# Antibody Fv variants against UPF0235 protein DRN74_01475

The target was UPF0235 protein DRN74_01475 from a Micrarchaeota archaeon.

Target sequence: MIKEIREGCLLDVEIKPHSEAFSIEGLDPWQNRVKIRVKASPLKGKANRELLSNLKQIIGADVEIVKGEHSTKKTLLIRAKKGEIKKRLNL

Starting Fv, numbered sequentially along each chain: VH: EVQLVESGGGLVQPGGSLRLSCAASGFNLDDYLIHWVRQAPGKGLEWVASILEEYDIESYADSVKGRFTISADTSKNTAYLQMNSLRAEDTAVYYCARDSDYPEDFGVGIEYWGQGTLVTVSS VL: DIQMTQSPSSLSASVGDRVTITCRASQSIGNYLAWYQQKPGKAPKLLIYSASNLQSGVPSRFSGSRSGTDFTLTISSLQPEDFATYYCQQQLLLRRTFGQGTKVEIK

Modelled complex:
């Protein structure tokens, strides 16, 4: 779910596009992924841009999609320590 | 005592294929982000691809995407660059490189470099 | 991709000169920038990481700084061993793009 590497932390998420509001739903223990709702459609990268913009604002650190750019299941690289990510995402 | 040794360079015709190897010692290759960086004769450095084997993460420059494949074999502590559909502009010295150990703020530099292996694509 | 625009492409300087090389990122990258030195026939050598931190073993005459998306490598008093080509590289994305390089030559 959250893995520390030299470049920051990797976070596994699952995205639900077309939602009424952006929200972080918490850990799905079955999939070991943090579920995140975004308002935008997945078309033309809109959902990805909303995801990255909102997470940067919430965490206060840069975020990059490093796996699953075209999938609802993604791995993110977050330029923050594990404890800060858990705190900011209420995990 | 971190070492990276590239091999597999040589002369190949346009459209051909070549596989480069990067033998690592002094560290476990799957624990680090490993890069291929190339330099055409008389030109600057160009990042080509990266792999973090433990997490199955791969990234490629647009100029090589779809033609090159980075991989690793952790049992041999070796990374590879499979280069297909080679073009004249792929002619370069190819370096294998590894990020430094933990910096304070995650701004990791590329500290360890191999000696490079020359790939020449010419008819 | 994040483009790194480096200037000048070359410069001539004398031993003892103060040398300044600049690098501009096409978007915000915070402090995620490294500087490298390369001599002919050799692999690059890391000089500075995180915009301003000196790599171990690098002389204190080298320094790095940031103003927004503009980054500067400064050599306060050029030494004979500093004649080389210098590259910046953004470290924000895994797609670690380099600037085109600056060749520092003896005058």
């Amino acid at each position: 779910m959250i893995k520390e590497i030299r470049e920051g932390c990797l976070l596994d998420v699952e995205i639900k596009p077309h939602s009424e509001a952006f929200s972080i739903e918490g850990l799905d223990p079955w999939q070991n992924r943090v579920k995140i709702r975004v308002k935008a459609s997945p078309l033309k990268g809109k959902a990805n841009r909303e995801l990255l913009s909102n997470l940067k604002q919430i965490i206060g650190a840069d975020v990059e999609i490093v796996k699953g750019e075209h999938s609802t299941k993604k791995t993110l690289l977050i330029r923050a320590k594990k404890g800060e990510i858990k705190k900011r995402l209420n995990l | 005592e971190v070492q990276l040794v590239e091999s597999g360079g040589g002369l190949v015709q346009p459209g051909g294929s070549l596989r480069l190897s990067c033998a690592a010692s002094g560290f476990n290759l799957d624990d680090y982000l490993i890069h291929w960086v190339r330099q055409a004769p008389g030109k600057g450095l160009e990042w080509v691809a990266s792999i973090l084997e433990e997490y199955d993460i791969e990234s490629y420059a647009d100029s090589v995407k779809g033609r090159f494949t980075i991989s690793a074999d952790t049992s041999k502590n070796t990374a590879y660059l499979q280069m297909n559909s080679l073009r004249a502009e792929d002619t370069a010295v190819y370096y294998c490189a590894r990020d430094s150990d933990y910096p304070e703020d995650f701004g990791v530099g590329i500290e360890y470099w191999g000696q490079g292996t020359l790939v020449t694509v010419s008819s | 991709d994040i483009q790194m625009t480096q200037s000048p492409s070359s410069l001539s300087a004398s031993v003892g000169d103060r040398v300044t090389i600049t690098c501009r990122a096409s978007q915000s990258i915070g402090n995620y920038l490294a500087w490298y030195q390369q001599k002919p026939g050799k692999a690059p050598k890391l000089l500075i990481y995180s915009a301003s931190n000196l790599q171990s073993g690098v002389p204190s005459r080298f320094s790095g700084s940031r103003s927004g998306t503009d980054f500067t490598l400064t050599i306060s008093s050029l030494q004979p061993e500093d004649f080389a080509t210098y590259y910046c590289q953004q470290q924000l994305l895994l797609r670690r793009t380099f600037g085109q390089g600056t060749k520092v030559e003896i005058k």

All structures and binding outcomes here were predicted by computer rather than measured.

## Variant 1

With heavy Tyr55Val + heavy Val108Asn, the predicted result was weaker binding than the starting design's. Valine at 55 still met target Lys3 and Leu10 but lost Ile5, while Asn108 gave up the packing against target Glu7. New backbone hydrogen bonds from heavy 55 and 56 to target Lys67 apparently did not compensate.

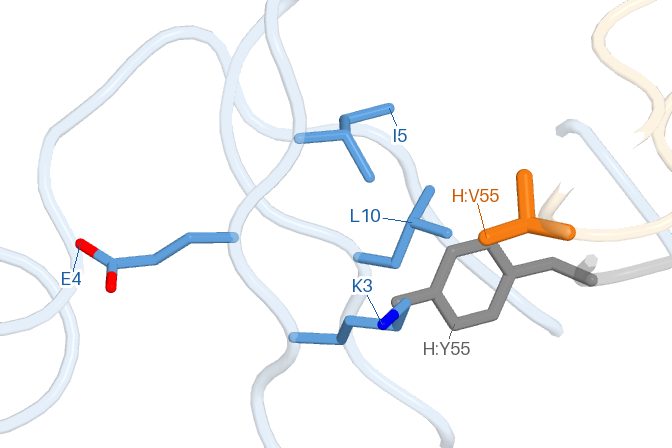
Heavy Tyr55Val near target Lys3, Ile5 and Leu10, with the old side chain gray, the new one orange and target residues blue. Each close-up shows one of several predicted models, with close polar atoms joined by dashes; a bond that most other predictions lack is treated as absent in the text.

## Variant 2

Heavy Asp56Ile + heavy Tyr102Ile on the target: a large predicted impairment. Asp56 had formed a salt bridge with target Lys67, which isoleucine cannot do, whereas Tyr102 had only grazed target Arg6. The variant could not be placed reliably, so the lost charge pair was only a plausible cause.

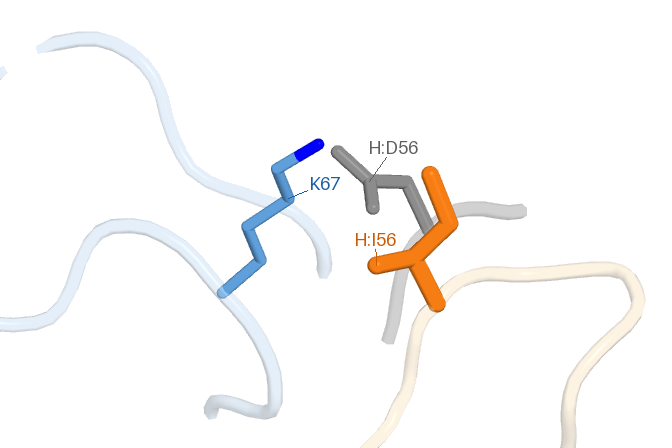
Heavy Asp56Ile beside target Lys67.

## Variant 3

For heavy Asp31Glu + light Leu93Arg, modelled binding strength grew greatly. Arg93 kept leucine's packing against target Glu64 and added a salt bridge to Asp62, while Glu31 preserved the backbone hydrogen bond to target Arg6. A positive charge beside acidic residues was the likelier explanation, although neither swap was tested alone. This became the working design.

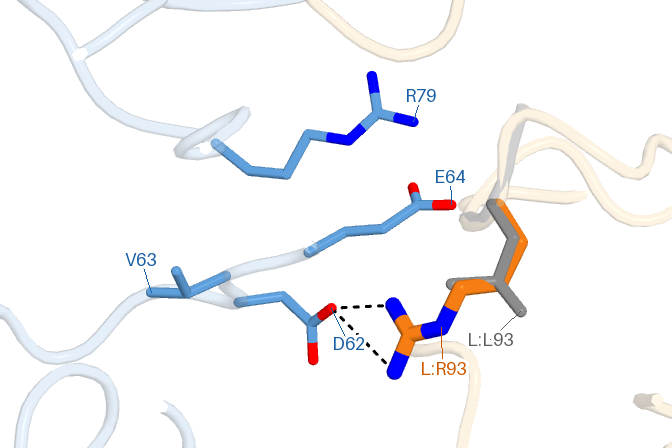
Light Leu93Arg near target Asp62, Glu64 and Arg79.

## Variant 4

Once heavy Leu52Ile + light Leu92Phe were in the sequence, predicted affinity was much lower. Isoleucine, which branches closer to the backbone, lost most of leucine's contact with target Ile5, and heavy Val108 came away from target Glu7. Phe92 kept the contacts with target Asp62 and Arg79, though its bulk may have disturbed the fit.

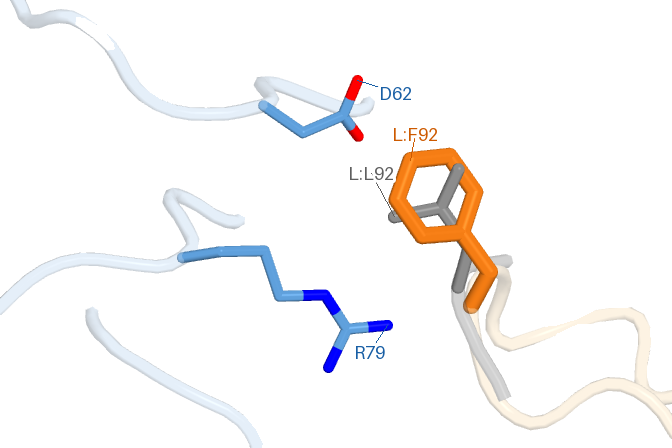
Light Leu92Phe beside target Asp62 and Arg79.

## Variant 5

Computed binding verdict for heavy Glu31Asp + heavy Tyr102Phe + light Arg96Phe: much worse. Locally, only Arg96's faint contact with target Glu7 disappeared. Elsewhere, heavy Tyr55 lost target Ile5, heavy Ile57 lost target Val66, and light Leu92 shifted from target Asp62 to Glu64. This suggested a poorer overall fit, despite new polar contacts.

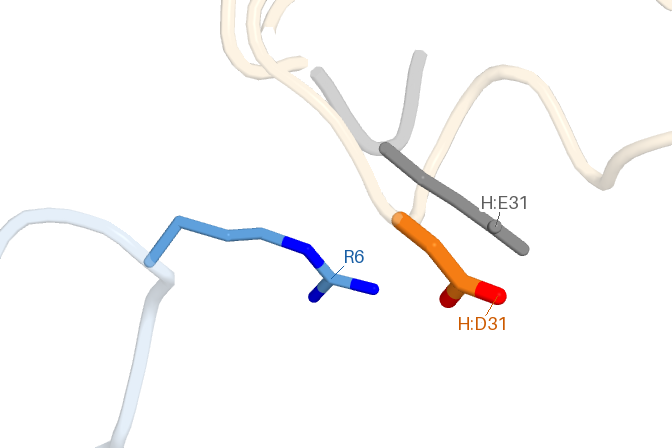
Heavy Glu31Asp beside target Arg6.

## Variant 6

Taking on heavy Tyr55Thr + heavy Phe106Leu brought a large loss of predicted binding. Phe106 had lain across target Glu7, Gly8 and Arg79 through Lys81. Leucine lost Gly8, Lys81 and the backbone hydrogen bond to Arg79, while Thr55 fell short of target Ile5. Both smaller side chains seemed to cover too little surface.

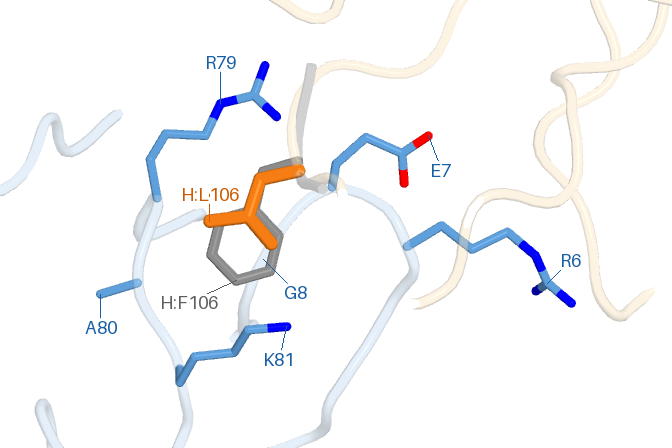
Heavy Phe106Leu among target Glu7, Gly8, Arg79, Ala80 and Lys81.

## Variant 7

Heavy Tyr55Ala + heavy Asp56Trp was predicted to impair binding. Tyrosine had rested on target Lys3, Ile5 and Leu10, but alanine only brushed Leu10. Tryptophan offered no replacement packing and scarcely reached target Lys67, much like Asp56 in the working design.

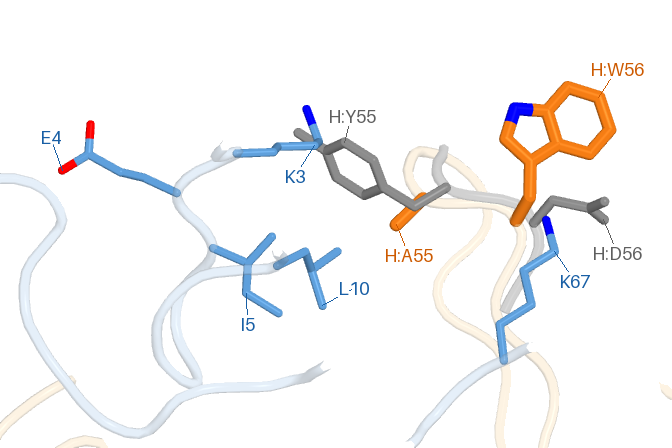
Heavy Tyr55Ala + heavy Asp56Trp near target Lys3, Ile5, Leu10 and Lys67.

## Variant 8

For heavy Glu58Asp + light Arg93Lys, expected binding strength stayed about the same. Lysine reproduced the salt bridge to target Asp62 and the packing against Glu64, suggesting that either positive side chain could serve. Asp58 lost only a marginal contact with target Val66. Neither swap was carried forward.

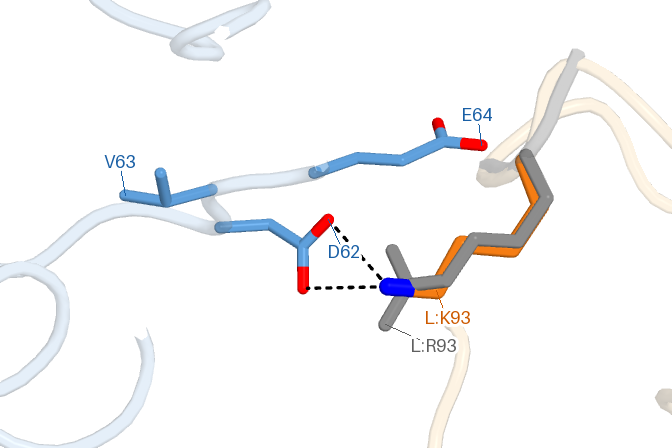
Light Arg93Lys beside target Asp62, Val63 and Glu64.

## Variant 9

With heavy Tyr55Ile + light Leu92Tyr in place, computed affinity was far lower. No dependable complex emerged to show why. The swaps removed the ring lying on target Lys3, Ile5 and Leu10 and added bulk beside target Asp62 and Arg79, and either could have hurt.

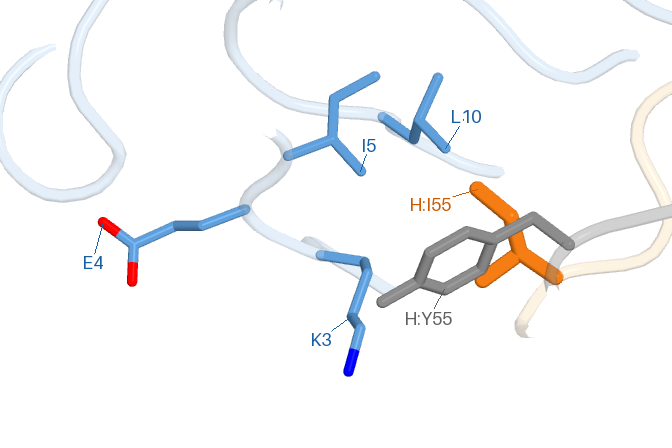
Heavy Tyr55Ile near target Lys3, Ile5 and Leu10.

## Variant 10

Predicted binding with heavy Tyr32Arg + heavy Ile57Leu: worsened. Tyrosine's hydrogen bond to target Arg6 gave way to a close approach of positive charges. Heavy Glu31 and Asp101 also lost their bonds to that arginine, consistent with repulsion. Leu57 kept target Leu10 and Val66 and reached Lys67, making it the less likely culprit.

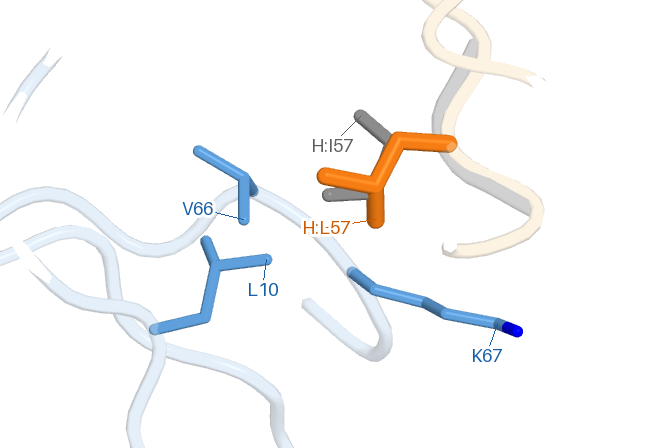
Heavy Ile57Leu among target Leu10, Val66 and Lys67.

## Variant 11

The modelled result of heavy Tyr55Asp + light Arg93Ser was a severe loss of binding, and the binder's placement became uncertain. Aspartate would put a charge against hydrophobic target Ile5 and Leu10, and serine could not keep the salt bridge to target Asp62.

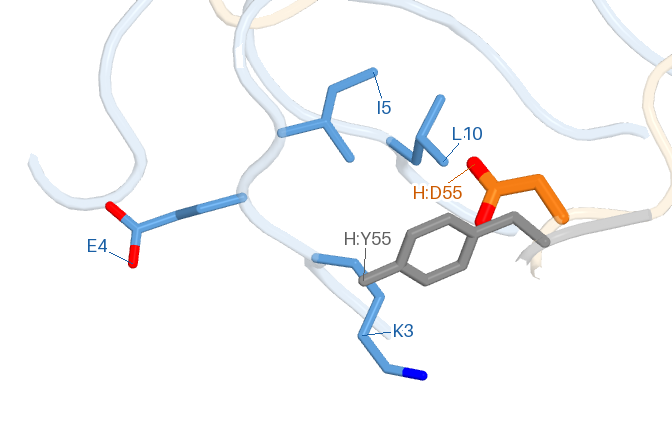
Heavy Tyr55Asp, laid onto the earlier design's pose, near target Lys3, Ile5 and Leu10.

## Variant 12

Heavy Phe106Asp + light Tyr32Gln against this target: a major computed impairment. Both original rings had packed against target Arg79. The new contacts could not be established, but lost aromatic surface and an acid placed near target Glu7 were plausible penalties.

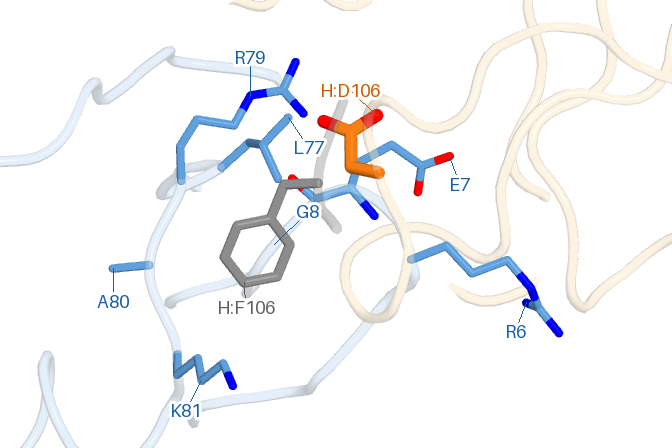
Heavy Phe106Asp, overlaid on the earlier design's pose, near target Glu7, Gly8 and Arg79.

## Variant 13

For heavy Phe106Met + light Arg93Lys + light Leu94Lys, predicted binding strength shrank sharply, with no trustworthy bound arrangement. Lys93 had been tolerated in variant 8, so suspicion fell on the other swaps. Methionine lacked the flat ring that had spanned the target's loops, and Lys94 brought charge where leucine had met target Val66.

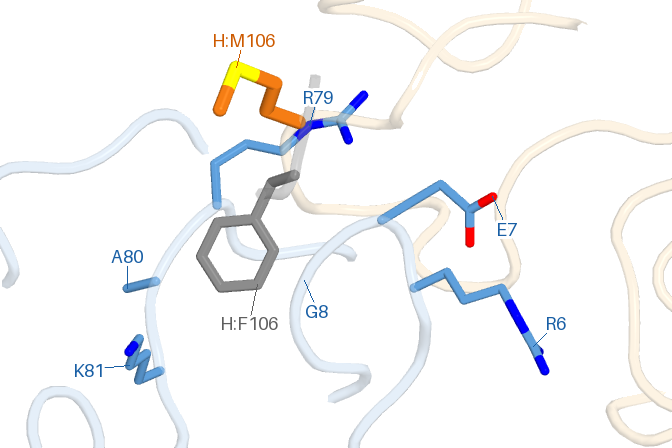
Heavy Phe106Met, superimposed on the earlier design's pose, near target Glu7, Gly8 and Arg79.

## Variant 14

Once heavy Glu54Lys + heavy Glu58Ile were introduced, expected affinity was higher. Neither new side chain touched the target consistently, so the contacts did not explain the gain. Removing negative charge from this binder loop may have acted indirectly. Both swaps joined the working design.

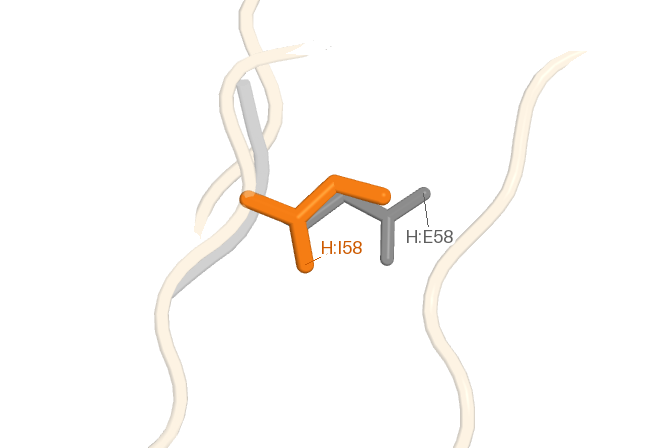
Heavy Glu58Ile, with no target residue close enough to draw.

## Variant 15

Modelled binding verdict for heavy Ile58Pro + light Tyr32Phe + light Arg96Tyr: far worse. Arg96 had formed a salt bridge with target Glu7 in the working design, and tyrosine hardly reached it. Phe32 still lay against target Arg79. Heavy Leu33 lost target Glu7 and heavy Ile57 lost target Val66, the latter perhaps because the neighbouring proline constrained the backbone.

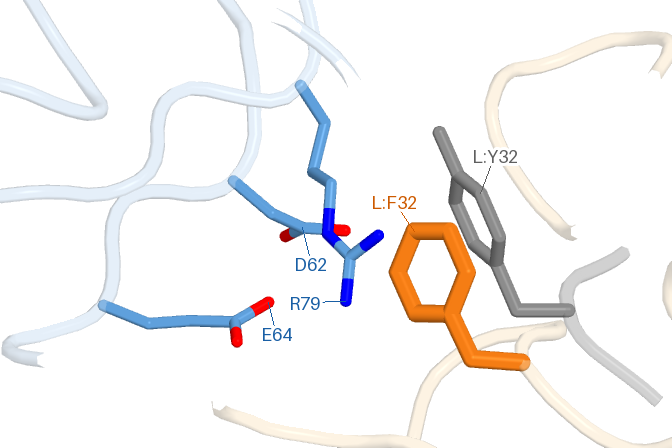
Light Tyr32Phe near target Asp62, Glu64 and Arg79.

## Variant 16

Adding heavy Leu29Ile + heavy Tyr102Gln + heavy Pro103Ser improved predicted binding. Positions 29 and 102 made no lasting target contact before or after, and serine touched target Arg6 less than proline had. The contacts therefore gave no explanation, though a change in loop shape or flexibility was possible. All three swaps entered the working design.

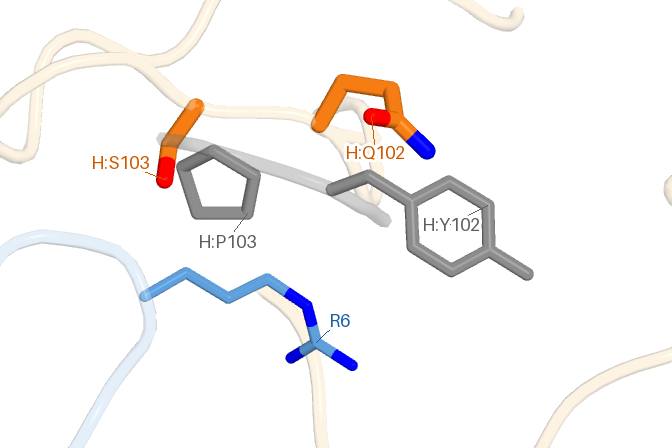
Heavy Pro103Ser + heavy Tyr102Gln near target Arg6.

## Variant 17

Heavy Glu31Asp + heavy Phe106His + light Leu92Gln on the target: a large predicted setback. The more polar histidine held none of phenylalanine's contacts, and heavy Val108 lost target Glu7. Asp31 and Gln92 kept the existing contacts, with Gln92 adding a hydrogen bond to target Asp62, so position 106 was the likeliest cause.

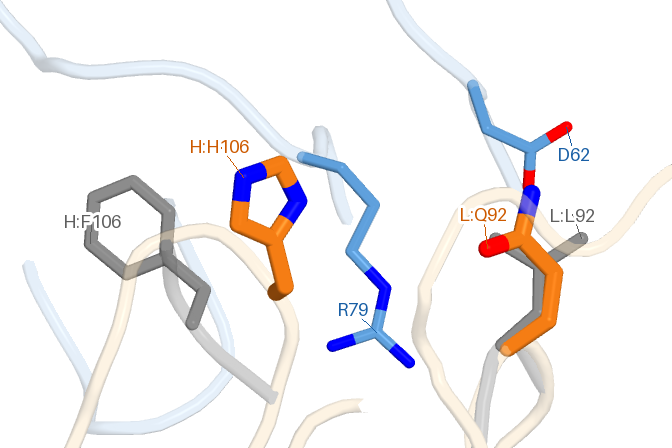
Heavy Phe106His + light Leu92Gln near target Asp62 and Arg79, with the old binder laid onto the new pose.

## The final design

Variant 16 was the best overall, with far better predicted binding than the start and a confidently modelled interface. It carried heavy Leu29Ile + Asp31Glu + Glu54Lys + Glu58Ile + Tyr102Gln + Pro103Ser, together with light Leu93Arg.

Final sequence: VH: EVQLVESGGGLVQPGGSLRLSCAASGFNIDEYLIHWVRQAPGKGLEWVASILEKYDIISYADSVKGRFTISADTSKNTAYLQMNSLRAEDTAVYYCARDSDQSEDFGVGIEYWGQGTLVTVSS VL: DIQMTQSPSSLSASVGDRVTITCRASQSIGNYLAWYQQKPGKAPKLLIYSASNLQSGVPSRFSGSRSGTDFTLTISSLQPEDFATYYCQQQLRLRRTFGQGTKVEIK

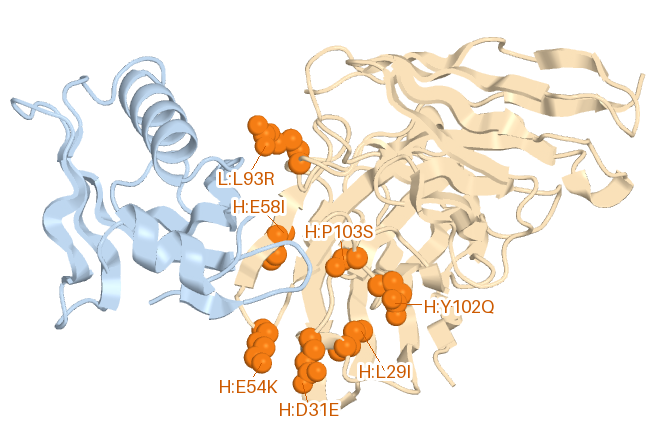
The whole final complex, with the target pale blue, the binder pale orange and side chains that differ from the start as orange spheres.

## What this target wants

Because swaps always came in groups, the preferences at single positions were inferred. The predictions favored aromatic rings at the broad packing sites: heavy Phe106 across the target loops bearing Glu7 and Arg79, and heavy Tyr55 over target Lys3, Ile5 and Leu10. Aliphatic side chains supported them, with heavy Leu52 on target Ile5, and heavy Ile57 and light Leu94 on target Val66.

They also favored complementary charges, above all arginine or lysine at light 93 facing target Asp62. The best design kept light Arg96 against target Glu7, heavy Asp56 against target Lys67, and heavy Asp101, helped by heavy Tyr32, against target Arg6. Further gains came with swaps at heavy 29, 54, 58, 102 and 103, which made little direct contact.

The predictions argued against smaller or more polar residues at heavy 55 and 106, positive charge at heavy 32 and, more tentatively, aromatic replacements at light 92 and 96.